An antibody Fv against a SWIM-type domain-containing protein

The starting design is an antibody Fv that sits across helices and a short loop of its target, a SWIM-type domain-containing protein from Thermofilaceae. All structures and binding changes described here are computed predictions, not experimental observations.

Target sequence: MARARSEESRLAWALVRCALYGYCSDKLTEEHGDLLEALSELQASFPDKPAEWFYRATYRLLAGKVERVGNEHWLVKGLAELGDTYPWYNVWVSDGRYRCDCVFRAYGYVRRARICSHIATVMLYRRQLRLRA

Starting design: VH: DVQLQESGPSLVKPSQTLSLTCSVTGDSITSNAWSWIRKFPGNRLEYMGYVFPDGDVDYNPSLKSRISITRDTSKNQYYLDLNSVTTEDTATYYCANGGESYWGQGTLVTVSA VL: DIVLTQSPATLSVTPGNSVSLSCRASQSVRNFLHWYQQKSHESPRLLIKYASNLESGIPSRFRGRGRGTRFRLSINSVETEDFGMYFCQQSLYYPPTFGGGTKLEIK

Co-folded model of the target and the binder:
């Protein structure tokens, strides 16, 4: 488990460095091309987000799980190593905007305006599915 | 806004080490990746290498044995050292952030005897 | 290394007309193709990232298209400030590589 998560952490950083900065390898590109392209699309939509935000989203996708449970509603597995205290987080779309219950559970107010890595993970998940289709 | 400025000698003799400094303002060098890029006479551009937020580096394989990129976080600067230069290393040298949305003004370095 | 071939090497245009610049990659780079402008005595300026995403502050007359091995940069109604060098760059394969450039000049 610890070794597998260490490998997933290294892979997540390698993917982010490749997509954002061009630090790639042929193996990485051949094995993860769709996810790399999904990351590039996410970066284009959120150019001001730090590399860590992309890393956390990618790591959640690799080491965790995203499960669609409704038309615009997903569950994102909580990961204790990223500071999560719940086993699952709800991500949904309301009024054309992504929402996550992580802010409400932690703060109970206004912080919902921030785009958390749970939302980012769903955005990557959806883009990757589209690119595979 | 982020600003970058190259500094260093404009003339270097063959076999010596070319050393340049990039001074960064408007961002901490530990919060981003930073690169060196050069433009040869004839408009050919070449990526030289990166330094990452954690201090890790990656170099163009064509320069791997000759290049070193380092940084001084207290001065908010990063550096290029290119060893054993030849006249073929004559170029304009640029520093840039990761993603290359901000570039320095460039500095021409001529390698000649 | 990935070779990017830009054509034409020089493109002469009367201001107000539209142009299209070509970049061809030696193998697929997906959408990891970026465009830069460099005017005389200036640093390169990023215009377009990931084939088609216009950078903040770049005029909408610039448009990027393509995926895989063939890419184009279009400038609708060229303005006098648009003259200079244009470079494509790929970032999917290491090391990142640049094309040889297209010079856009007044006709």
């Amino acid at each position: 488990m610890a070794r597998a998560r260490s490998e997933e952490s290294r892979l997540a950083w390698a993917l982010v460095r490749c997509a954002l900065y061009g630090y790639c390898s042929d193996k990485l590109t051949e094995e993860h091309g769709d996810l790399l392209e999904a990351l590039s699309e996410l970066q284009a939509s959120f150019p001001d987000k730090p590399a860590e935000w992309f890393y956390r989203a990618t790591y959640r996708l690799l080491a965790g799980k995203v499960e669609r449970v409704g038309n615009e509603h997903w569950l994102v597995k909580g990961l204790a190593e990223l500071g999560d205290t719940y086993p699952w987080y709800n991500v949904w779309v309301s009024d054309g905007r992504y929402r996550c219950d992580c802010v409400f559970r932690a703060y109970g107010y206004v912080r919902r305006a921030r785009i958390c890595s749970h939302i980012a993970t769903v955005m990557l998940y959806r883009r990757q599915l589209r690119l595979r289709a | 806004d982020v600003q970058l400025q190259e500094s260093g000698p404009s003339l270097v003799k063959p076999s010596q080490t070319l050393s340049l400094t990039c001074s960064v303002t408007g961002d901490s060098i530990t919060s981003n990746a930073w690169s060196w890029i050069r433009k040869f006479p004839g408009n050919r551009l070449e990526y030289m290498g990166y330094v990452f937020p954690d201090g890790d580096v990656d170099y163009n394989p064509s320069l791997k044995s000759r290049i070193s990129i380092t940084r001084d976080t207290s001065k908010n600067q990063y550096y290029l050292d290119l060893n054993s230069v030849t006249t073929e290393d004559t170029a304009t040298y640029y520093c840039a952030n990761g993603g290359e949305s901000y570039w320095g003004q460039g500095t021409l370095v001529t390698v000649s005897a | 290394d990935i070779v990017l071939t830009q054509s034409p090497a020089t493109l002469s245009v009367t201001p107000g007309n539209s142009v299209s610049l070509s970049c061809r990659a030696s193998q697929s780079v997906r959408n990891f193709l970026h465009w830069y402008q460099q005017k005389s005595h200036e640093s390169p300026r990023l215009l377009i990232k990931y084939a088609s995403n216009l950078e903040s502050g770049i005029p909408s007359r610039f448009r990027g298209r393509g995926r895989g091995t063939r890419f184009r940069l279009s400038i609708n109604s060229v303005e006098t400030e648009d003259f200079g060098m244009y470079f494509c760059q790929q970032s999917l394969y290491y090391p990142p590589t640049f094309g040889g450039g297209t010079k856009l000049e007044i006709k």

Residues are numbered sequentially along each chain, not by an antibody scheme. VH meets target Arg17, Tyr21 and Tyr23 through CDR-H1 and CDR-H2. VL covers target Ala19 and the helical stretch from Gly33 to Ala44, including acidic Asp34 and Glu37, while CDR-L3 reaches target Tyr23, Asp26 and Thr29. Each step makes one substitution in the incumbent, the best design so far, and is judged against it.

What does VL Leu33Val do? It gives a predicted gain and is carried forward. Neither side chain makes steady contact with the target, so contacts do not explain the result. The smaller, branched valine may alter how CDR-L1 is supported.

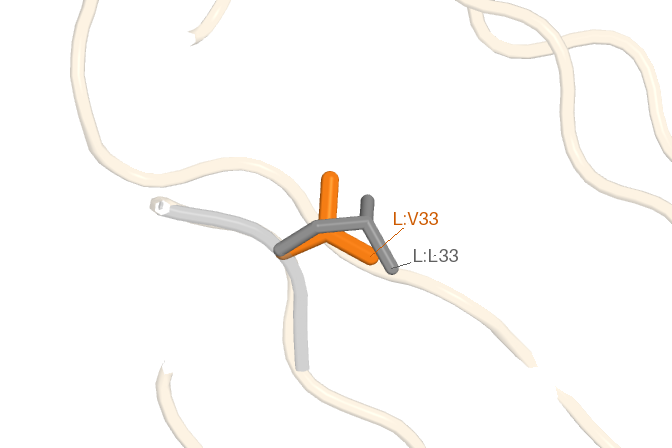
VL Leu33Val, with the old side chain gray and the new one orange; target residues, blue in other close-ups, are too distant to be drawn. Here and below, any dashes link polar atoms that lie close in one sampled model; the discussion ignores those that don't recur across predictions.

How does VL Pro96Ile fare? It is expected to hurt and is dropped. In CDR-L3, proline grazes target Gly22, and isoleucine only brushes Gly22 and Tyr21. Nearby, VL Tyr94 loses its packing against target Tyr23, suggesting that the rigid proline helps position the loop.

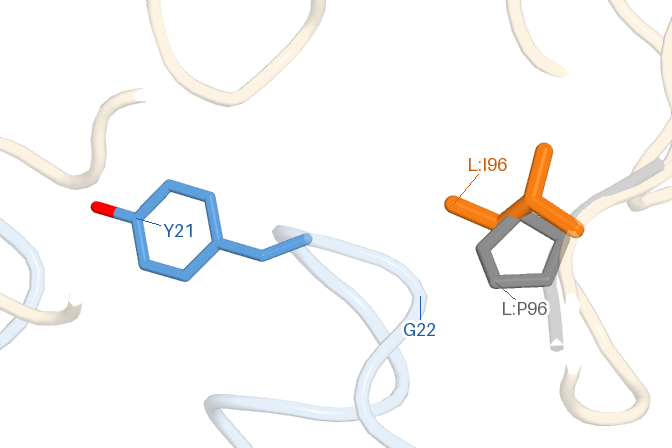
VL Pro96Ile beside target Tyr21 and Gly22.

What happens with VL Tyr93Phe? A large loss is predicted, so tyrosine stays. Both rings rest against target Thr29, but VL Tyr94 again loses target Tyr23. The missing hydroxyl may matter to the arrangement of CDR-L3, although no hydrogen bond from it is evident.

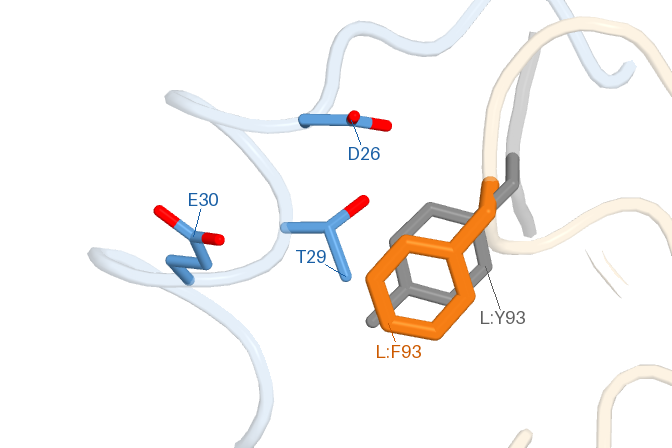
VL Tyr93Phe with target Asp26, Thr29 and Glu30.

What about a positive charge there, with VL Tyr93Arg? This is predicted to be damaging, and the incumbent stands. Arginine keeps the contact with target Thr29 and adds a salt bridge to Asp26. The contacts alone do not explain the loss; perhaps the charge pair cannot repay the cost of replacing a rigid ring with a flexible chain.

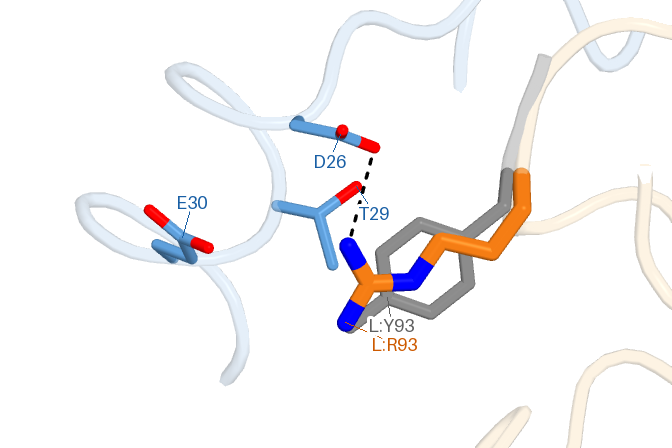
VL Tyr93Arg with target Asp26, Thr29 and Glu30.

Does VH Asn32Gln change the picture? It brings a large predicted loss and is discarded. The CDR-H1 asparagine only skims target Tyr21, yet with glutamine the complex cannot be modelled reliably. One extra methylene may disturb the loop, but there are no dependable new contacts to check.

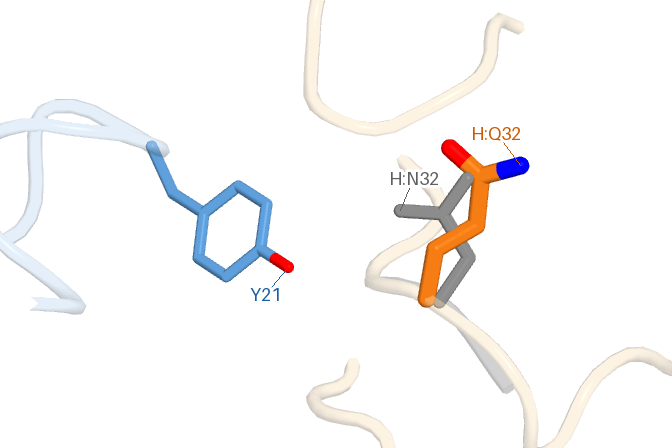
VH Asn32Gln near target Tyr21.

How does the design take VL Phe32Met? The substitution is expected to hurt badly and is not kept. This CDR-L1 phenylalanine lies against target Ala19, Leu36, Glu37 and Ser40, whereas the methionine variant has no trustworthy placement. A flexible hydrophobic chain is probably a poor substitute for a broad, flat ring here.

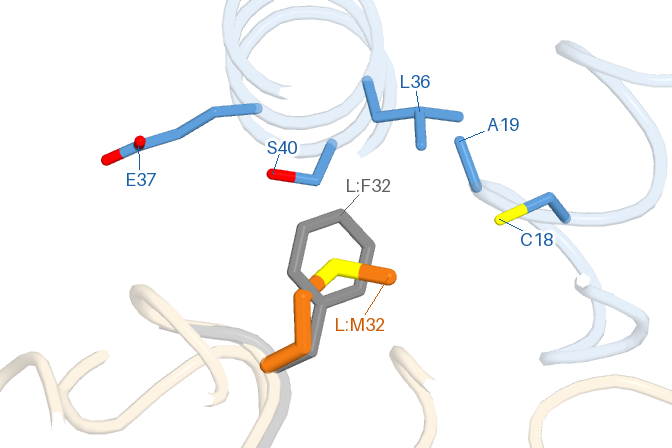
VL Phe32Met among target Cys18, Ala19, Leu36, Glu37 and Ser40.

What follows from VL Tyr93Asn? It is predicted to be severely damaging, leaving the incumbent in place. Tyrosine leans on target Thr29, while with the short, polar asparagine the binding geometry is uncertain. Lost packing surface is one possible cause.

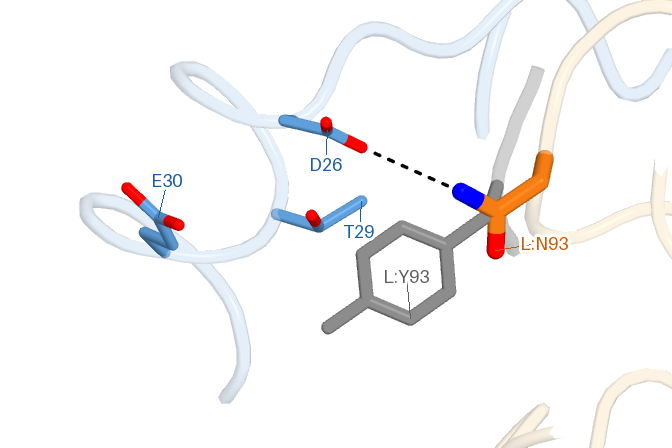
VL Tyr93Asn with target Asp26, Thr29 and Glu30.

What does a different ring do, in VL Phe32His? The predicted loss is large, and phenylalanine remains. No reliable arrangement emerges to show whether the contacts with target Ala19, Leu36, Glu37 and Ser40 survive. Histidine is smaller and more polar, so together with methionine it suggests that this patch needs both ring shape and hydrophobicity.

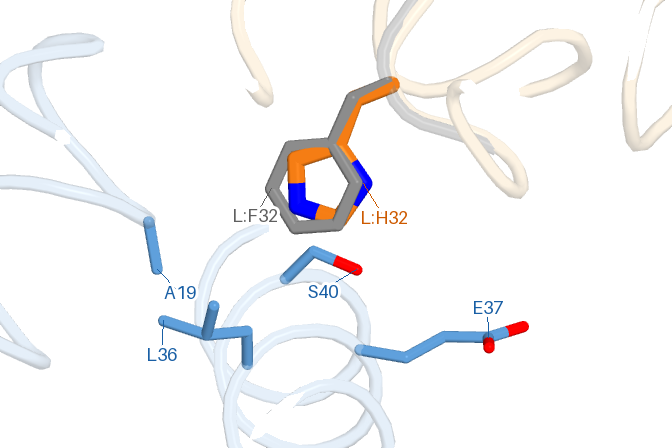
VL Phe32His, laid onto the earlier design's pose, with target Ala19, Leu36, Glu37 and Ser40.

Where does VH Pro53Leu lead? It is predicted to be advantageous and joins the incumbent. The CDR-H2 proline has no steady target contact, while leucine lightly touches target Tyr21 and Ala51. VH Phe52 gains packing against target Trp13, and VH Ala33 against target Tyr23, although VH Tyr50 loses target Tyr21 and VH Asp58 loses target Tyr23. The benefit may come more from this resettling than from leucine's own contacts.

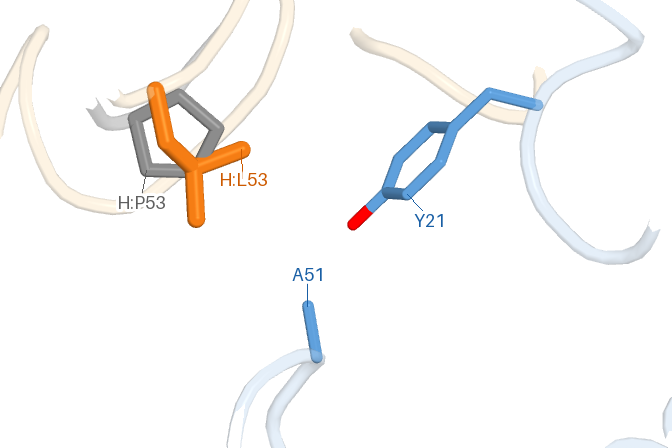
VH Pro53Leu with target Tyr21 and Ala51.

What is the effect of VH Ala33Ser? It is expected to hurt, so alanine is retained. In CDR-H1, alanine fits against target Tyr21 and Tyr23. Serine keeps Tyr23 and hydrogen bonds to it, but gives up Tyr21. A nonpolar methyl group seems to suit these rings better than a hydroxyl, which must shed water to fit.

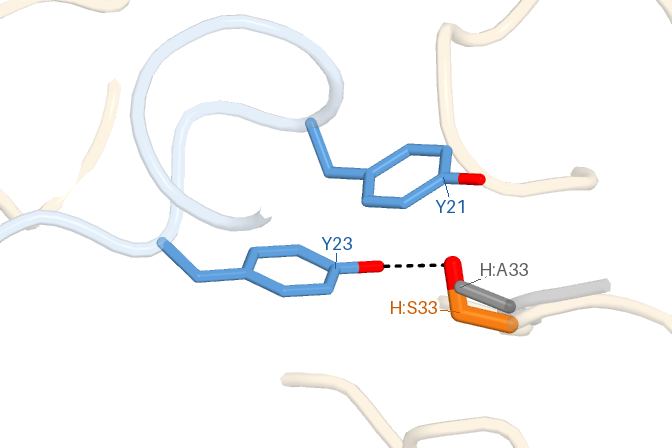
VH Ala33Ser with target Tyr21 and Tyr23.

Does VH Val57Thr make a difference? It is expected to help and is adopted. Neither residue at this CDR-H2 position steadily touches the target, leaving the gain unexplained by contacts. Threonine keeps valine's branched shape, and its hydroxyl might better suit the solvent or neighboring backbone.

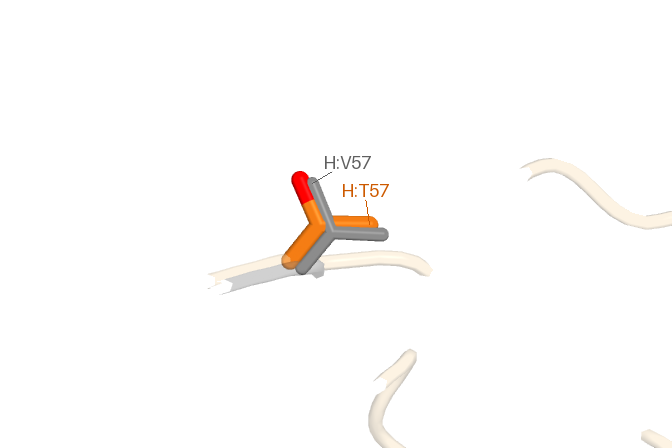
VH Val57Thr, with no target residue near enough to be drawn.

How does VL Ser91Gly compare? It is predicted to be tolerated, with essentially no change, and the incumbent keeps serine. Both residues make only glancing contact with target Cys18, Gly22 and Cys24, so this CDR-L3 side chain appears to contribute little.

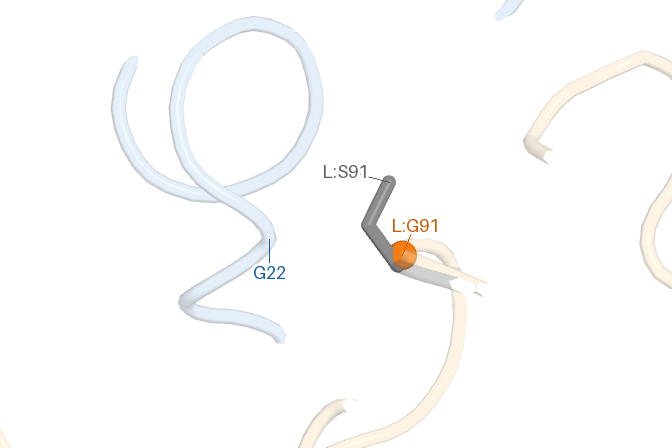
VL Ser91Gly beside target Gly22.

What comes of VL Tyr93Leu? A large predicted loss rules it out. Leucine still meets target Thr29, but the backbone hydrogen bond from VL Leu92 to that threonine disappears. Hydrophobic contact alone seems insufficient to hold CDR-L3 as tyrosine does.

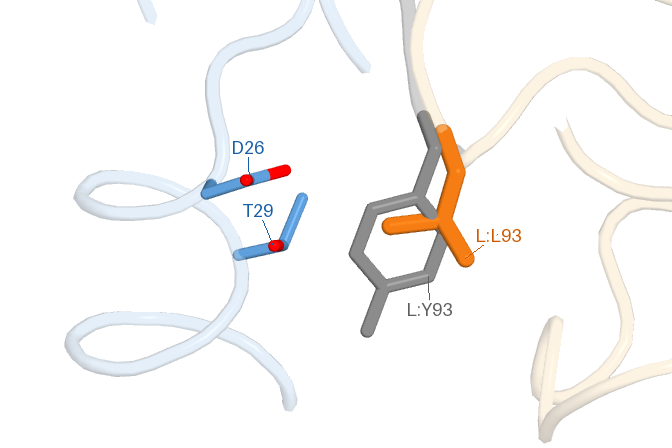
VL Tyr93Leu with target Asp26 and Thr29.

How does VH Phe52Leu turn out? It is predicted to be damaging and is set aside. The CDR-H2 phenylalanine spans target Trp13, Arg17, Tyr21 and Tyr23, of which leucine retains only Arg17 and Tyr23. VH Asp56 also loses its salt bridge to target Arg17. This aromatic patch probably needs the reach of the ring.

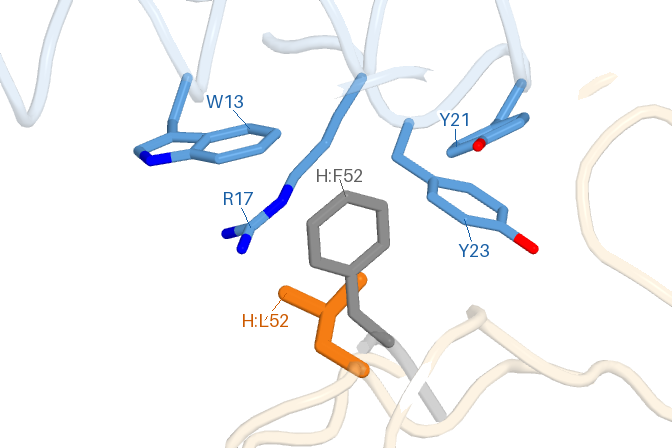
VH Phe52Leu among target Trp13, Arg17, Tyr21 and Tyr23.

What does an added methyl group do in VH Gly98Ala? The result is a predicted loss, and glycine stays. In CDR-H3, glycine just brushes target Tyr21 and Tyr23, while alanine presses against Tyr21. Target Tyr23 gains packing from VH Asp58 but loses it from VH Ala33, so the added bulk may nudge the tyrosines out of a better fit.

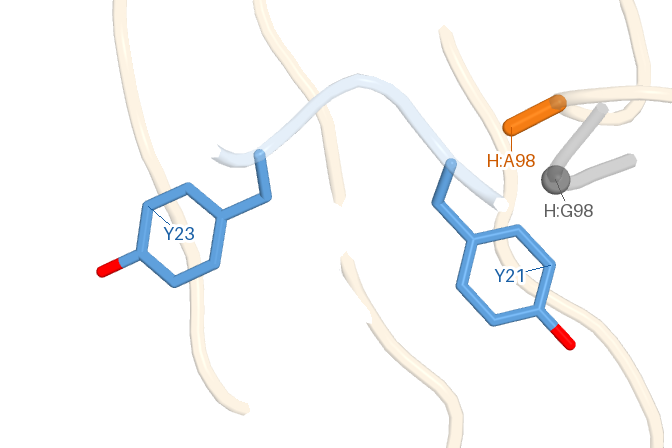
VH Gly98Ala with target Tyr21 and Tyr23.

How does VL Tyr93Asn behave in the present incumbent? Once again it is expected to hurt badly and is rejected. Tyrosine's packing against target Thr29 gives way to faint contact with Asp26 and Thr29. VL Leu92 loses its backbone hydrogen bond to target Thr29, and target Arg17 trades its salt bridge with VH Asp54 for a hydrogen bond with VH Tyr50. The disturbance appears to spread across both chains.

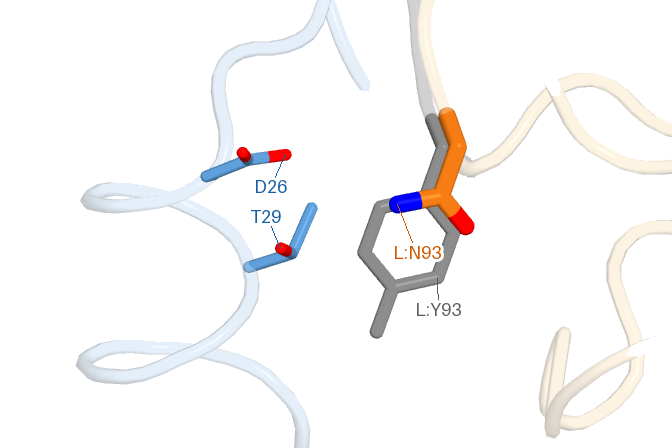
VL Tyr93Asn with target Asp26 and Thr29.

What does VL Arg30Tyr bring? It brings a large predicted loss, and arginine is kept. Both side chains lie against target Gly33 and Glu37, but neutral tyrosine cannot make arginine's salt bridges to Asp34 and Glu37. VL Tyr50 also loses its packing against target Gln43. Positive charge is probably what this acidic patch needs from CDR-L1.

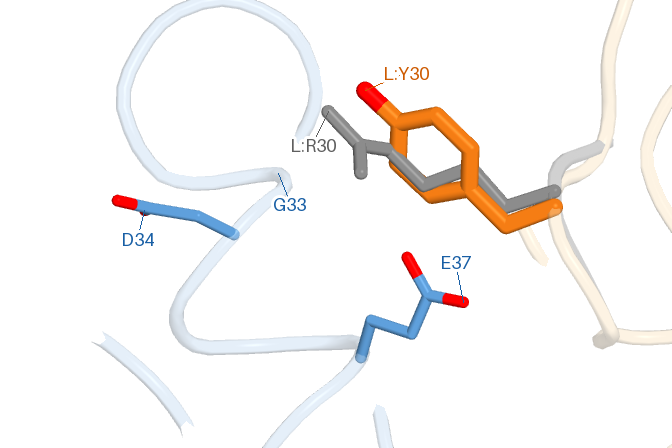
VL Arg30Tyr with target Gly33, Asp34 and Glu37.

The best design overall is VL Leu33Val + VH Pro53Leu + VH Val57Thr, a large predicted gain over the start, with a confidently modelled interface.

Final design: VH: DVQLQESGPSLVKPSQTLSLTCSVTGDSITSNAWSWIRKFPGNRLEYMGYVFLDGDTDYNPSLKSRISITRDTSKNQYYLDLNSVTTEDTATYYCANGGESYWGQGTLVTVSA VL: DIVLTQSPATLSVTPGNSVSLSCRASQSVRNFVHWYQQKSHESPRLLIKYASNLESGIPSRFRGRGRGTRFRLSINSVETEDFGMYFCQQSLYYPPTFGGGTKLEIK

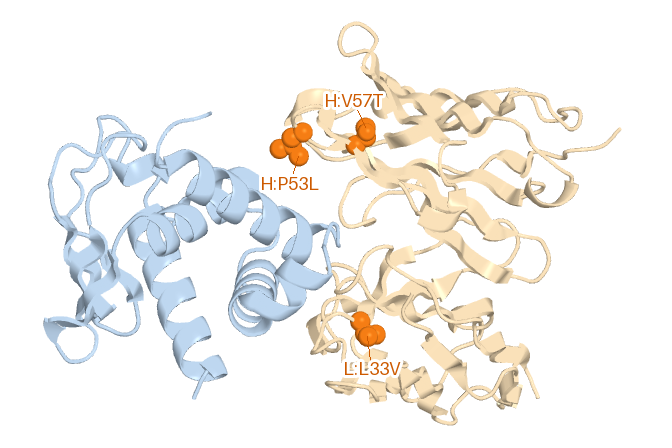
The final complex, with the target pale blue, the binder pale orange, and VL Leu33Val + VH Pro53Leu + VH Val57Thr as orange spheres.

On the target's helical face, the predictions favor arginine at VL 30 for Asp34 and Glu37, and a hydrophobic ring at VL 32 for Ala19 and Leu36. They favor tyrosine at VL 93, beside target Thr29, over every replacement tried. VL Asn31, Tyr50, Arg67, Leu92 and Tyr94 add hydrogen bonds, a salt bridge and packing, though none is tested directly. Around target Trp13, Tyr21 and Tyr23, the predictions favor phenylalanine at VH 52, alanine at VH 33 and glycine at VH 98, with VH Asp54 and Asp56 pairing with target Arg17.

The predicted gains all come from positions with little or no direct contact, close to residues that carry the interface. The changes to avoid are replacing the contacting rings, removing the charge at VL 30, lengthening VH Asn32 or exchanging VL Pro96. A new salt bridge or hydrogen bond does not by itself improve predicted binding to this target.